# Editing a minibinder against a formaldehyde-activating enzyme

The target is the glutathione-dependent formaldehyde-activating enzyme of Ewingella americana.

Target sequence: MSEQKSSHKGHCRCGKVELTITRPPIMTAACHCTGCQRMTSSAFSMGALVPADAFAVTRGEPEIGGLHGDSNHYHCGHCKSWLFSRPTGFESIVIVKTVMFDDLRDLPPFMETWTSEKLPWASTPAAHSYAQFPPPADLPKLIQQFASR

Starting binder sequence: VIEELRKEIEELEKKKEEFEKRLNELKKNKNYDKFDLQILAWAIDIIKMMIEELRELIEEEERKA

The two are predicted to dock like this:
């Protein structure tokens, strides 16, 4: 019998900030927007939606980046790795950067957003692709489909 | 229990309305941050799911009476 893993550990590039997730993500997404390209120096950012009560910073103190307001983007103060983001004023969720986690970095995106801005050569195995983002009614269905996979 | 759940729903409805306003205001900026817009949209959807779960709990408690 397999046991569900009780925690996933992650860290920034330099190791000064350490993170833990104690429950599986409820969604994984690649965001192709040009802001994510510039923020990651890559074709897209890889994120996972996690309940906030399942997430903790276990070492170090992430810093909010200069771009903030509607969302806060948290970075390591030393190596500048983008670690997670939170919507301002909503404490129930966090969007973590999956490549920072030992056990999540191989998890493919289930959905992808802002493909209208994707690099022409970039592709993902995402089952659901959106030119911008899903219509309001779709996210709950996508979360259920992700849980069932 | 039921009254507490109803108050929780009321607070979530207010937060949803606040986020809907923020999303609409963000869209007015020609150079809006697309990831921020996406995060706000996701937050709104999660709040809707939380409200629905609380309504189901109220229905369950009403059946016990």
């Amino acid at each position: 019998m397999s046991e569900q893993k009780s925690s996933h550990k992650g860290h920034c590039r330099c190791g000064k900030v350490e993170l833990t997730i104690t429950r599986p993500p409820i969604m994984t997404a690649a965001c192709h927007c040009t802001g994510c390209q510039r923020m990651t120096s890559s074709a897209f950012s890889m994120g996972a939606l996690v309940p906030a009560d399942a997430f903790a910073v276990t070492r170090g103190e992430p810093e909010i980046g200069g771009l903030h307001g509607d969302s806060n983007h948290y970075h390591c103060g030393h190596c500048k790795s983008w670690l997670f983001s939170r919507p301002t004023g909503f404490e129930s969720i966090v969007i973590v950067k999956t490549v920072m986690f030992d056990d999540l970095r191989d998890l493919p995106p289930f959905m992808e957003t802002w493909t209208s801005e994707k690099l022409p050569w970039a592709s993902t195995p995402a089952a659901h692709s959106y030119a911008q983002f899903p219509p309001p009614a779709d996210l709950p269905k996508l979360i259920q489909q992700f849980a069932s996979r | 229990v039921i009254e507490e759940l109803r108050k929780e729903i009321e607070e979530l409805e207010k937060k949803k309305e606040e986020f809907e306003k923020r999303l609409n205001e963000l869209k007015k900026n020609k150079n809006y941050d697309k990831f921020d817009l996406q995060i706000l949209a996701w937050a709104i959807d999660i709040i809707k799911m939380m409200i629905e779960e609380l309504r189901e709990l109220i229905e369950e408690e009403e059946r016990k009476a």

Every structure and every effect on binding described here comes from computation rather than experiment.

## Round 1: F to H at position 19, W to I at position 42

Problem: In the starting design, the first incumbent, binder F19 rests on target G89 and F90, and binder W42 on target M111 and L139. Would F to H at position 19 with W to I at position 42 disrupt binding?

Solution: Yes, predicted binding is severely disrupted, and the incumbent stays. The variant cannot be placed reliably on the target. Lost hydrophobic packing may be responsible, but neither edit is tested alone.

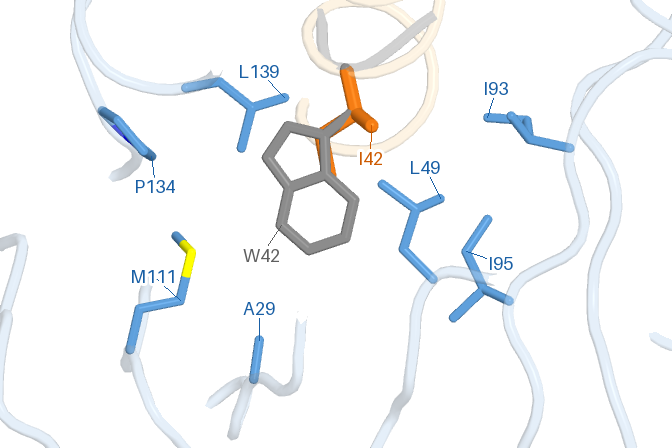
W to I at position 42, overlaid on the earlier pose, with the old side chain gray, the new one orange, and target residues including I95, M111 and L139 blue. In every panel, a dashed line is a polar contact in that particular model; the text follows the consensus of the predictions, so the two can differ.

## Round 2: M to K at position 50

Problem: Binder M50, on helix 2, lies against target S92. Explain briefly how M to K at position 50 changes binding.

Solution: It erodes predicted binding and is dropped. No dependable pose emerges, though a charged side chain plausibly fits poorly so near target F90.

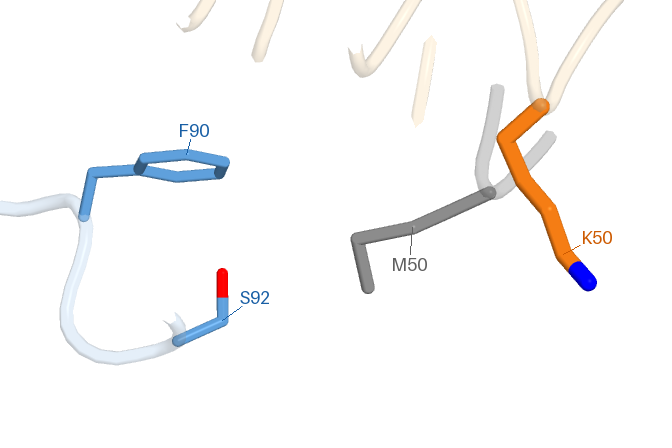
M to K at position 50, with target F90 and S92.

## Round 3: R to Y at position 22, K to R at position 34

Problem: Binder R22 forms a salt bridge with target D70 and a hydrogen bond to the target's T88 backbone. Binder K34 touches target C33, W114 and E117, pairing with the E117 charge and bonding to W114 through its own backbone. Is R to Y at position 22 with K to R at position 34 an improvement or a regression?

Solution: A predicted regression, so neither edit stays. The placement is uncertain. Tyrosine cannot keep the salt bridge, and arginine may fit less well than lysine; either could explain the loss.

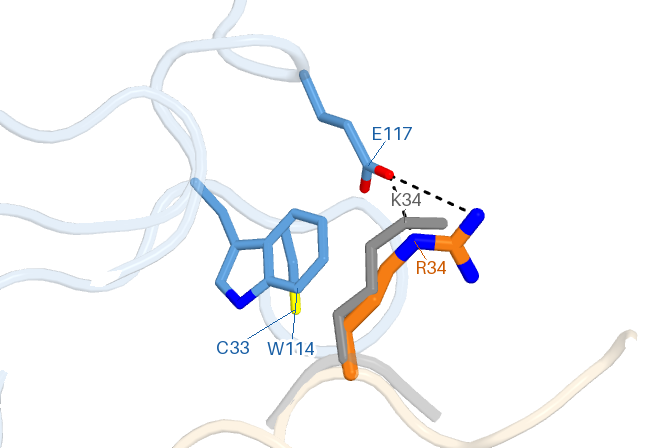
K to R at position 34, with target C33, W114 and E117.

## Round 4: D to N at position 33, M to A at position 49

Problem: Binder D33, in the loop, grazes target L67, while binder M49 leans on target P140 and I143. What is the expected outcome of D to N at position 33 with M to A at position 49?

Solution: Probably diminished binding, and the incumbent holds. The new contacts are unclear. Alanine is likely too short to cover that hydrophobic patch, although the loop edit may contribute.

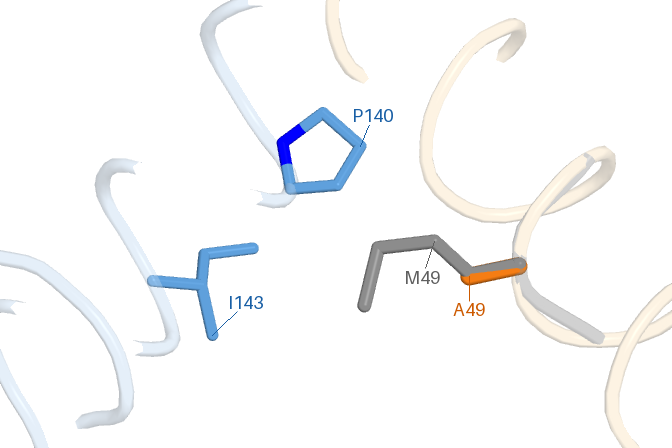
M to A at position 49, overlaid on the earlier pose, with target P140 and I143.

## Round 5: L to I at position 26, I to L at position 47

Problem: Binder L26, on helix 1, just reaches target D70, and binder I47 sits against target F90. Predict how L to I at position 26 with I to L at position 47 shifts affinity.

Solution: In neither direction; predicted affinity is about the same, and the edits are not kept. Binder I26 now rests on target D70, and binder L47 keeps the contact with target F90. Exchanging these isomers preserves size and hydrophobicity, which probably explains the tolerance.

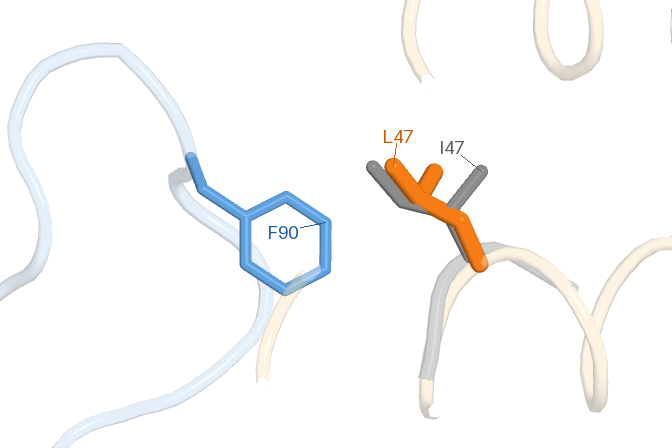
I to L at position 47, with target F90.

## Round 6: K to W at position 34, I to M at position 39

Problem: Binder K34 engages target C33, W114 and E117, and binder I39 nestles against target P87 and I95. Would K to W at position 34 with I to M at position 39 disrupt binding?

Solution: Yes, modelled binding falls sharply, and both edits are discarded. Without a trustworthy pose, the cause is conjecture: tryptophan adds bulk and forfeits the salt bridge, while the longer methionine may crowd its site.

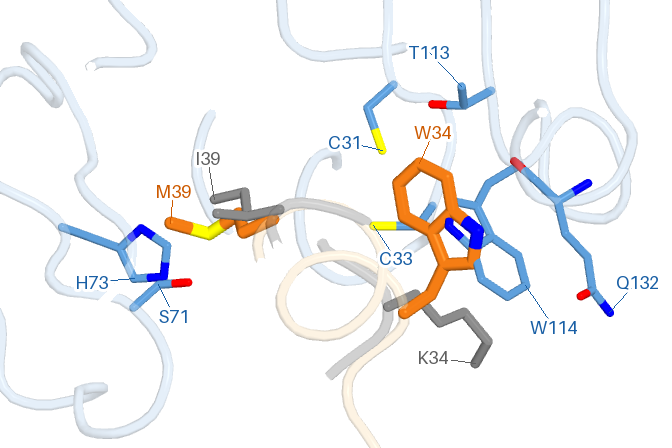
K to W at position 34 and I to M at position 39, overlaid on the earlier pose, with target residues including C33, S71 and W114.

## Round 7: Q to L at position 38

Problem: Binder Q38 hydrogen-bonds to target T113 and fits against it and target F133. Explain briefly how Q to L at position 38 changes binding.

Solution: It weakens predicted binding, so glutamine stays. The variant has no clear placement. Leucine's side chain cannot make hydrogen bonds, suggesting that this site needs the polar amide.

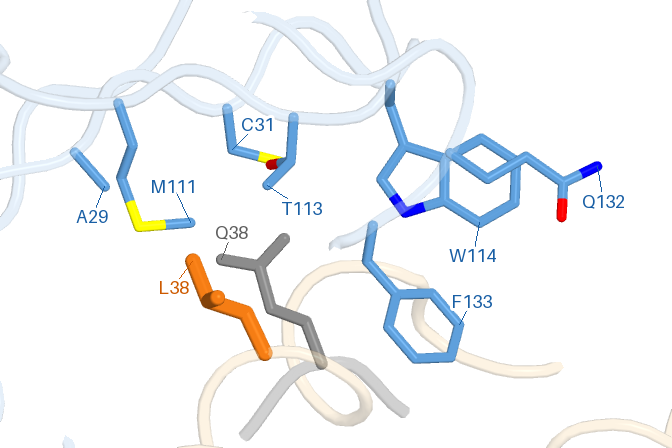
Q to L at position 38, with target residues including T113, W114 and F133.

## Round 8: L to A at position 37

Problem: Binder L37, on helix 2, presses against target F133. Is L to A at position 37 an improvement or a regression over the incumbent?

Solution: A predicted improvement, and the variant becomes the incumbent. Binder A37 only brushes target F133, so added contact there does not explain the gain. Perhaps the smaller side chain lets the helix settle more comfortably.

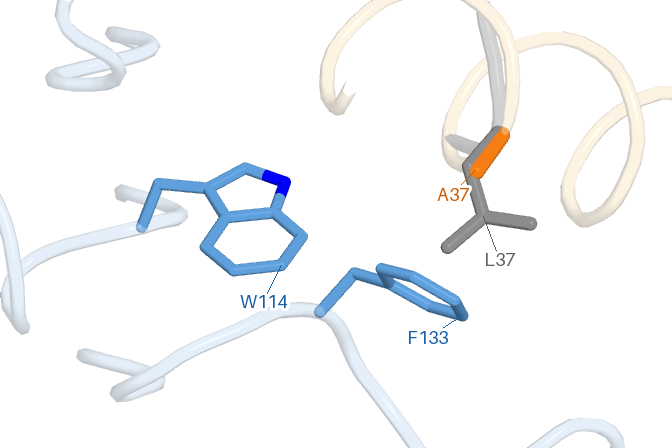
L to A at position 37, with target W114 and F133.

## Round 9: D to E at position 45, K to V at position 48

Problem: Binder D45 lies on target P136, L139 and P140, and binder K48 skims target P136. What is the expected outcome of D to E at position 45 with K to V at position 48?

Solution: Binding is expected to stay about level, and the incumbent remains. Binder E45 keeps target L139 and P140, while V48 finds no lasting partner. Binder W42 gains target L49, but binder K34 loses its backbone bond to target W114, and binder M49 leaves target P140. These shifts may roughly cancel.

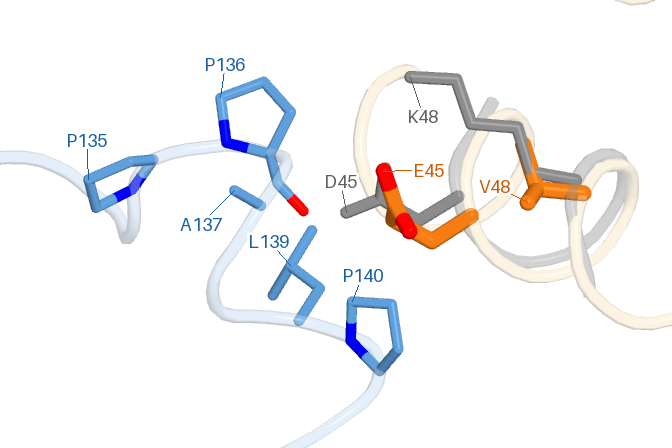
D to E at position 45 and K to V at position 48, with target residues including P136, L139 and P140.

## Round 10: K to Y at position 34

Problem: Binder K34 still touches target C33, bonds to target W114 and pairs with target E117. Predict the direction in which K to Y at position 34 shifts affinity.

Solution: Downward; predicted affinity drops, and the edit is set aside. The binder adopts a different pose, with no stable target contact for its Y34. A large neutral ring probably cannot replace lysine's polar link to target E117.

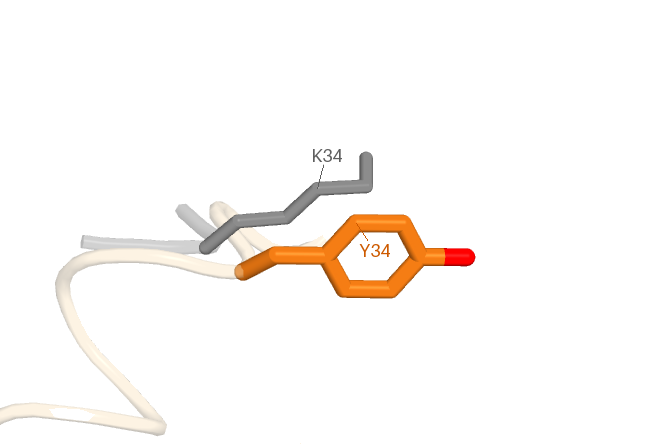
K to Y at position 34, with the earlier binder laid onto the variant's pose and no target residue near enough to draw.

## Round 11: I to T at position 39, W to T at position 42

Problem: Binder I39 contacts target P87 and I95, while binder W42 now spans target A29, I95, M111 and L139. Would I to T at position 39 with W to T at position 42 disrupt binding?

Solution: No, predicted binding is enhanced, and both edits join the incumbent. Binder T39 keeps target P87 and hydrogen-bonds to target S71; binder T42 meets target L49 and L139. Among other shifts, binder Q38 gains a hydrogen bond to target W114, and binder D36 trades one with target H73 for one with the target's S71 backbone. Smaller, partly polar side chains may seat the helix better, though the credit cannot be divided.

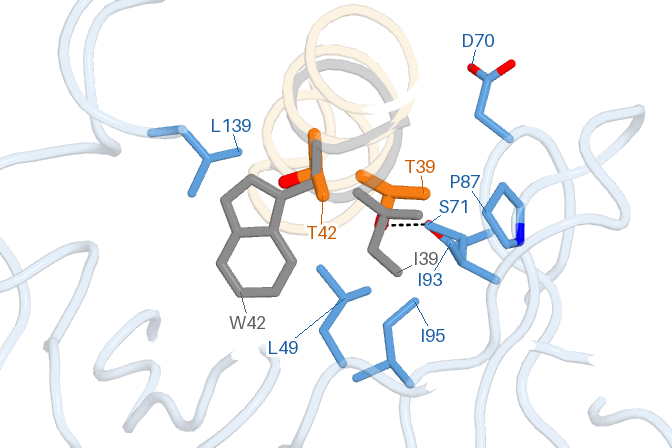
I to T at position 39 and W to T at position 42, with target residues including L49, S71, P87 and L139.

## Round 12: K to H at position 34, D to G at position 45

Problem: Binder K34 holds target C33, W114 and E117, and binder D45 rests on target P136 and L139. Explain briefly how K to H at position 34 with D to G at position 45 changes binding.

Solution: The pair boosts predicted binding and is carried forward. Binder H34 keeps the packing and backbone bond with target W114 and hydrogen-bonds to target E117. Binder G45 makes little contact, but its neighbours A41 and I44 now reach target P136, and binder I46 reaches target L139. Removing an acid may let the helix approach this nonpolar patch, although either edit could supply the gain.

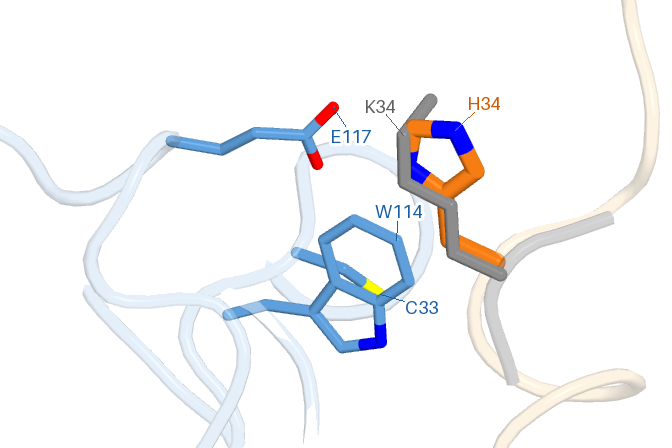
K to H at position 34, with target C33, W114 and E117.

## Round 13: D to K at position 36, M to W at position 49

Problem: Binder D36 sits against the like-charged target D70 and hydrogen-bonds to the side chain and backbone of target S71. Binder M49 covers target P140 and I143. Is D to K at position 36 with M to W at position 49 an improvement or a regression?

Solution: A large predicted regression; the incumbent stands. No reliable pose is found. Losing the bonds to target S71 may outweigh any relief of charge repulsion, or tryptophan may be too bulky.

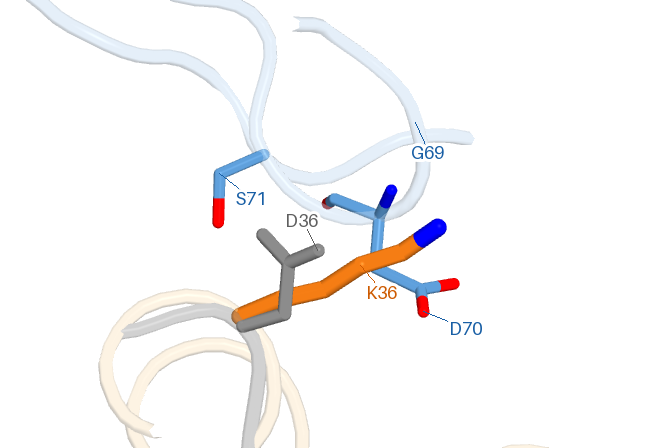
D to K at position 36, overlaid on the earlier pose, with target G69, D70 and S71.

## Round 14: A to V at position 43, L to M at position 57

Problem: Binder A43 touches target F90, whereas binder L57 has no consistent target contact. What is the expected outcome of A to V at position 43 with L to M at position 57?

Solution: Essentially unchanged binding is expected, and neither edit is adopted. Binder V43 touches target P87 as well as F90, and M57 stays uninvolved. There seems to be room for valine, with little to gain from it.

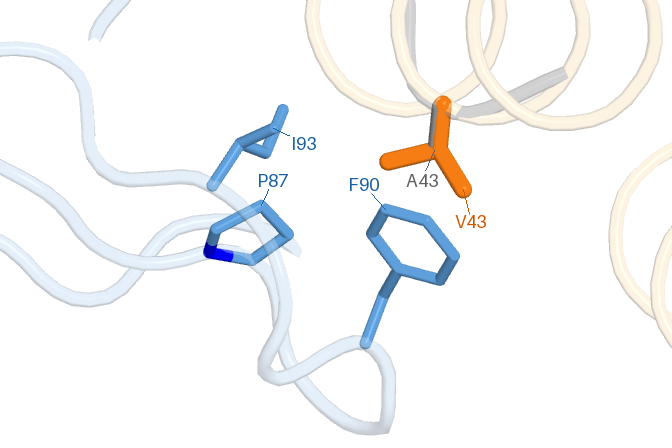
A to V at position 43, with target P87, F90 and I93.

## Round 15: K to R at position 27, Q to M at position 38

Problem: Binder K27 grazes target Q132 and F133. Binder Q38 hydrogen-bonds to target T113 and W114 and leans on target F133. Predict how K to R at position 27 with Q to M at position 38 shifts affinity.

Solution: Downward; computed affinity falls, and both edits are dropped. Binder R27 hydrogen-bonds to target Q132, while M38 contacts target C31, T113 and F133 without glutamine's bonds. Together with round 7, this suggests that packing cannot replace the amide, though arginine's effect is not isolated.

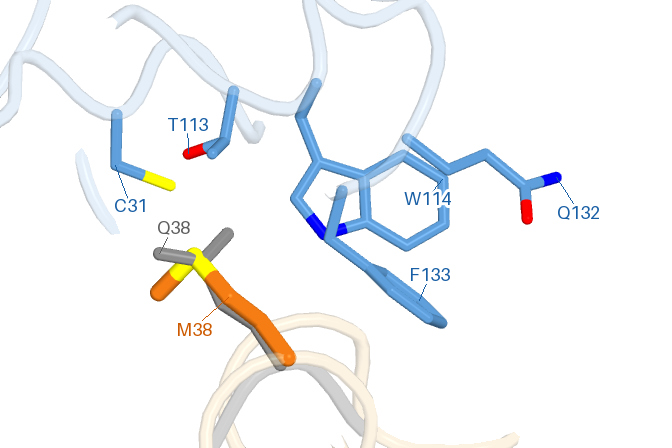
Q to M at position 38, with target residues including C31, T113, W114 and F133.

## Round 16: F to Y at position 19

Problem: Binder F19, on helix 1, lies over target G89 and F90. Would F to Y at position 19 disrupt binding?

Solution: Yes, predicted binding suffers greatly, so phenylalanine stays. Binder Y19 keeps its packing and hydrogen-bonds to the target's G89 backbone, but binder K15 loses its own bond there and its contact with target F90. Binder R22 also loses its salt bridge to target D70. The hydroxyl appears to displace a network worth more than the new contacts, including those of binder D33 with target H68 and G69.

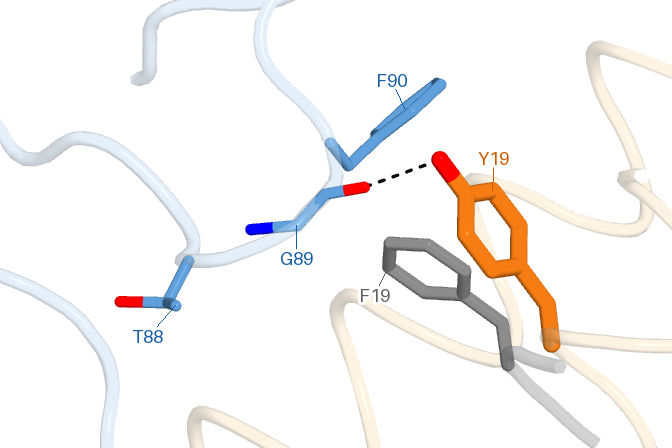
F to Y at position 19, with target T88, G89 and F90.

## Round 17: L to M at position 26

Problem: Binder L26 makes only glancing contact with target D70. Explain briefly how L to M at position 26 changes binding.

Solution: It erodes modelled binding and is not kept. Binder M26 presses on target D70 and binder H34 gains target C33, but binder T39, L40 and K48 lose their links to target S71, D70 and A137, respectively. Since isoleucine reaches target D70 without evident cost in round 5, methionine's length may be what unsettles the interface.

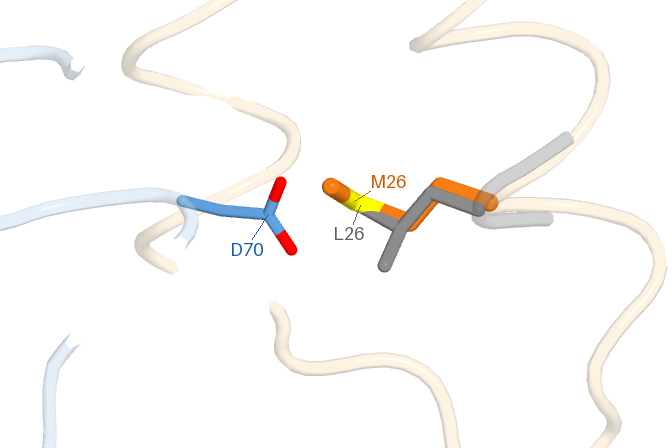
L to M at position 26, with target D70.

## Round 18: Y to E at position 32

Problem: Binder Y32, in the loop, rests against target W114. Is Y to E at position 32 an improvement or a regression?

Solution: A predicted regression, leaving the incumbent in place. Binder E32 scarcely reaches target W114. Despite new contacts for binder H34 and D36, helix 1 loses contacts with target T88, G89 and F90. The aromatic ring probably helps steady the whole pose.

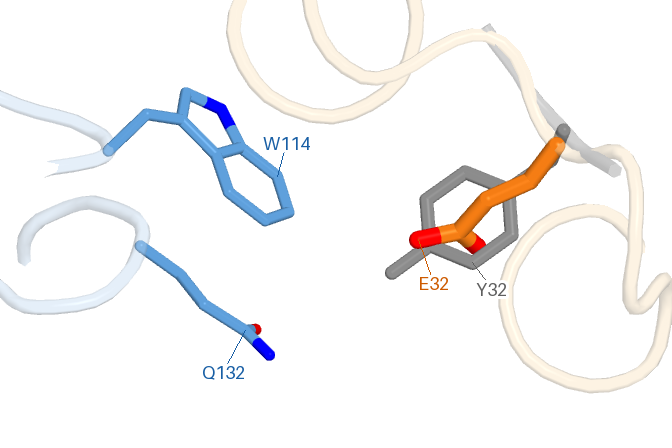
Y to E at position 32, with target W114 and Q132.

## The resulting design

The best design is the incumbent from round 12, predicted to bind far better than the start, with a confidently modelled interface. It carries K to H at position 34, L to A at position 37, I to T at position 39, W to T at position 42 and D to G at position 45.

Final binder sequence: VIEELRKEIEELEKKKEEFEKRLNELKKNKNYDHFDAQTLATAIGIIKMMIEELRELIEEEERKA

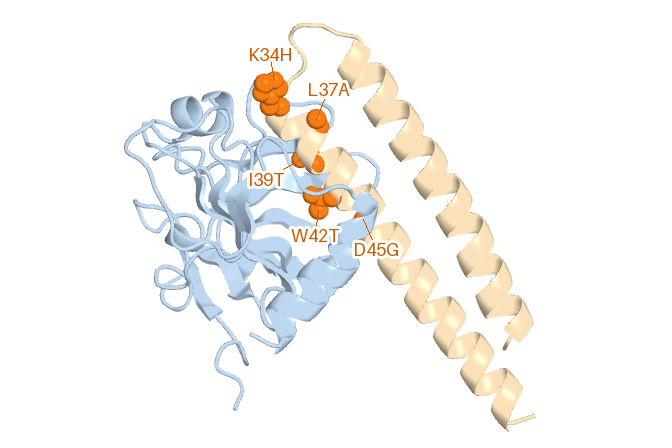
The final complex, with the target pale blue, the binder pale orange and side chains that differ from the start as orange spheres.

## What this target wants from a binder

Binder helix 2 carries most of the interface. Near its beginning, the predictions favor hydrogen-bonding side chains: H34 for target E117, D36 and T39 for target S71, and Q38 for target T113 and W114. They also favor small residues at binder positions 37, 42 and 45, although only position 37 is tested alone.

Around these, the favored design keeps aromatic and hydrophobic packing: binder Y32 on target W114, F35 on target H73 and W82, M49 on target P140 and I143, and M50 on target F90. On helix 1, it keeps phenylalanine at position 19, leaving binder K15 and R22 free to engage target G89 and D70.

The predictions disfavor tyrosine at binder position 19, methionine at 26, glutamate at 32, large aromatic rings at 34, nonpolar replacements at 38 and lysine at 50, as well as lysine at 36 paired with tryptophan at 49. A new contact is no guarantee of better predicted binding, especially when it displaces existing hydrogen bonds.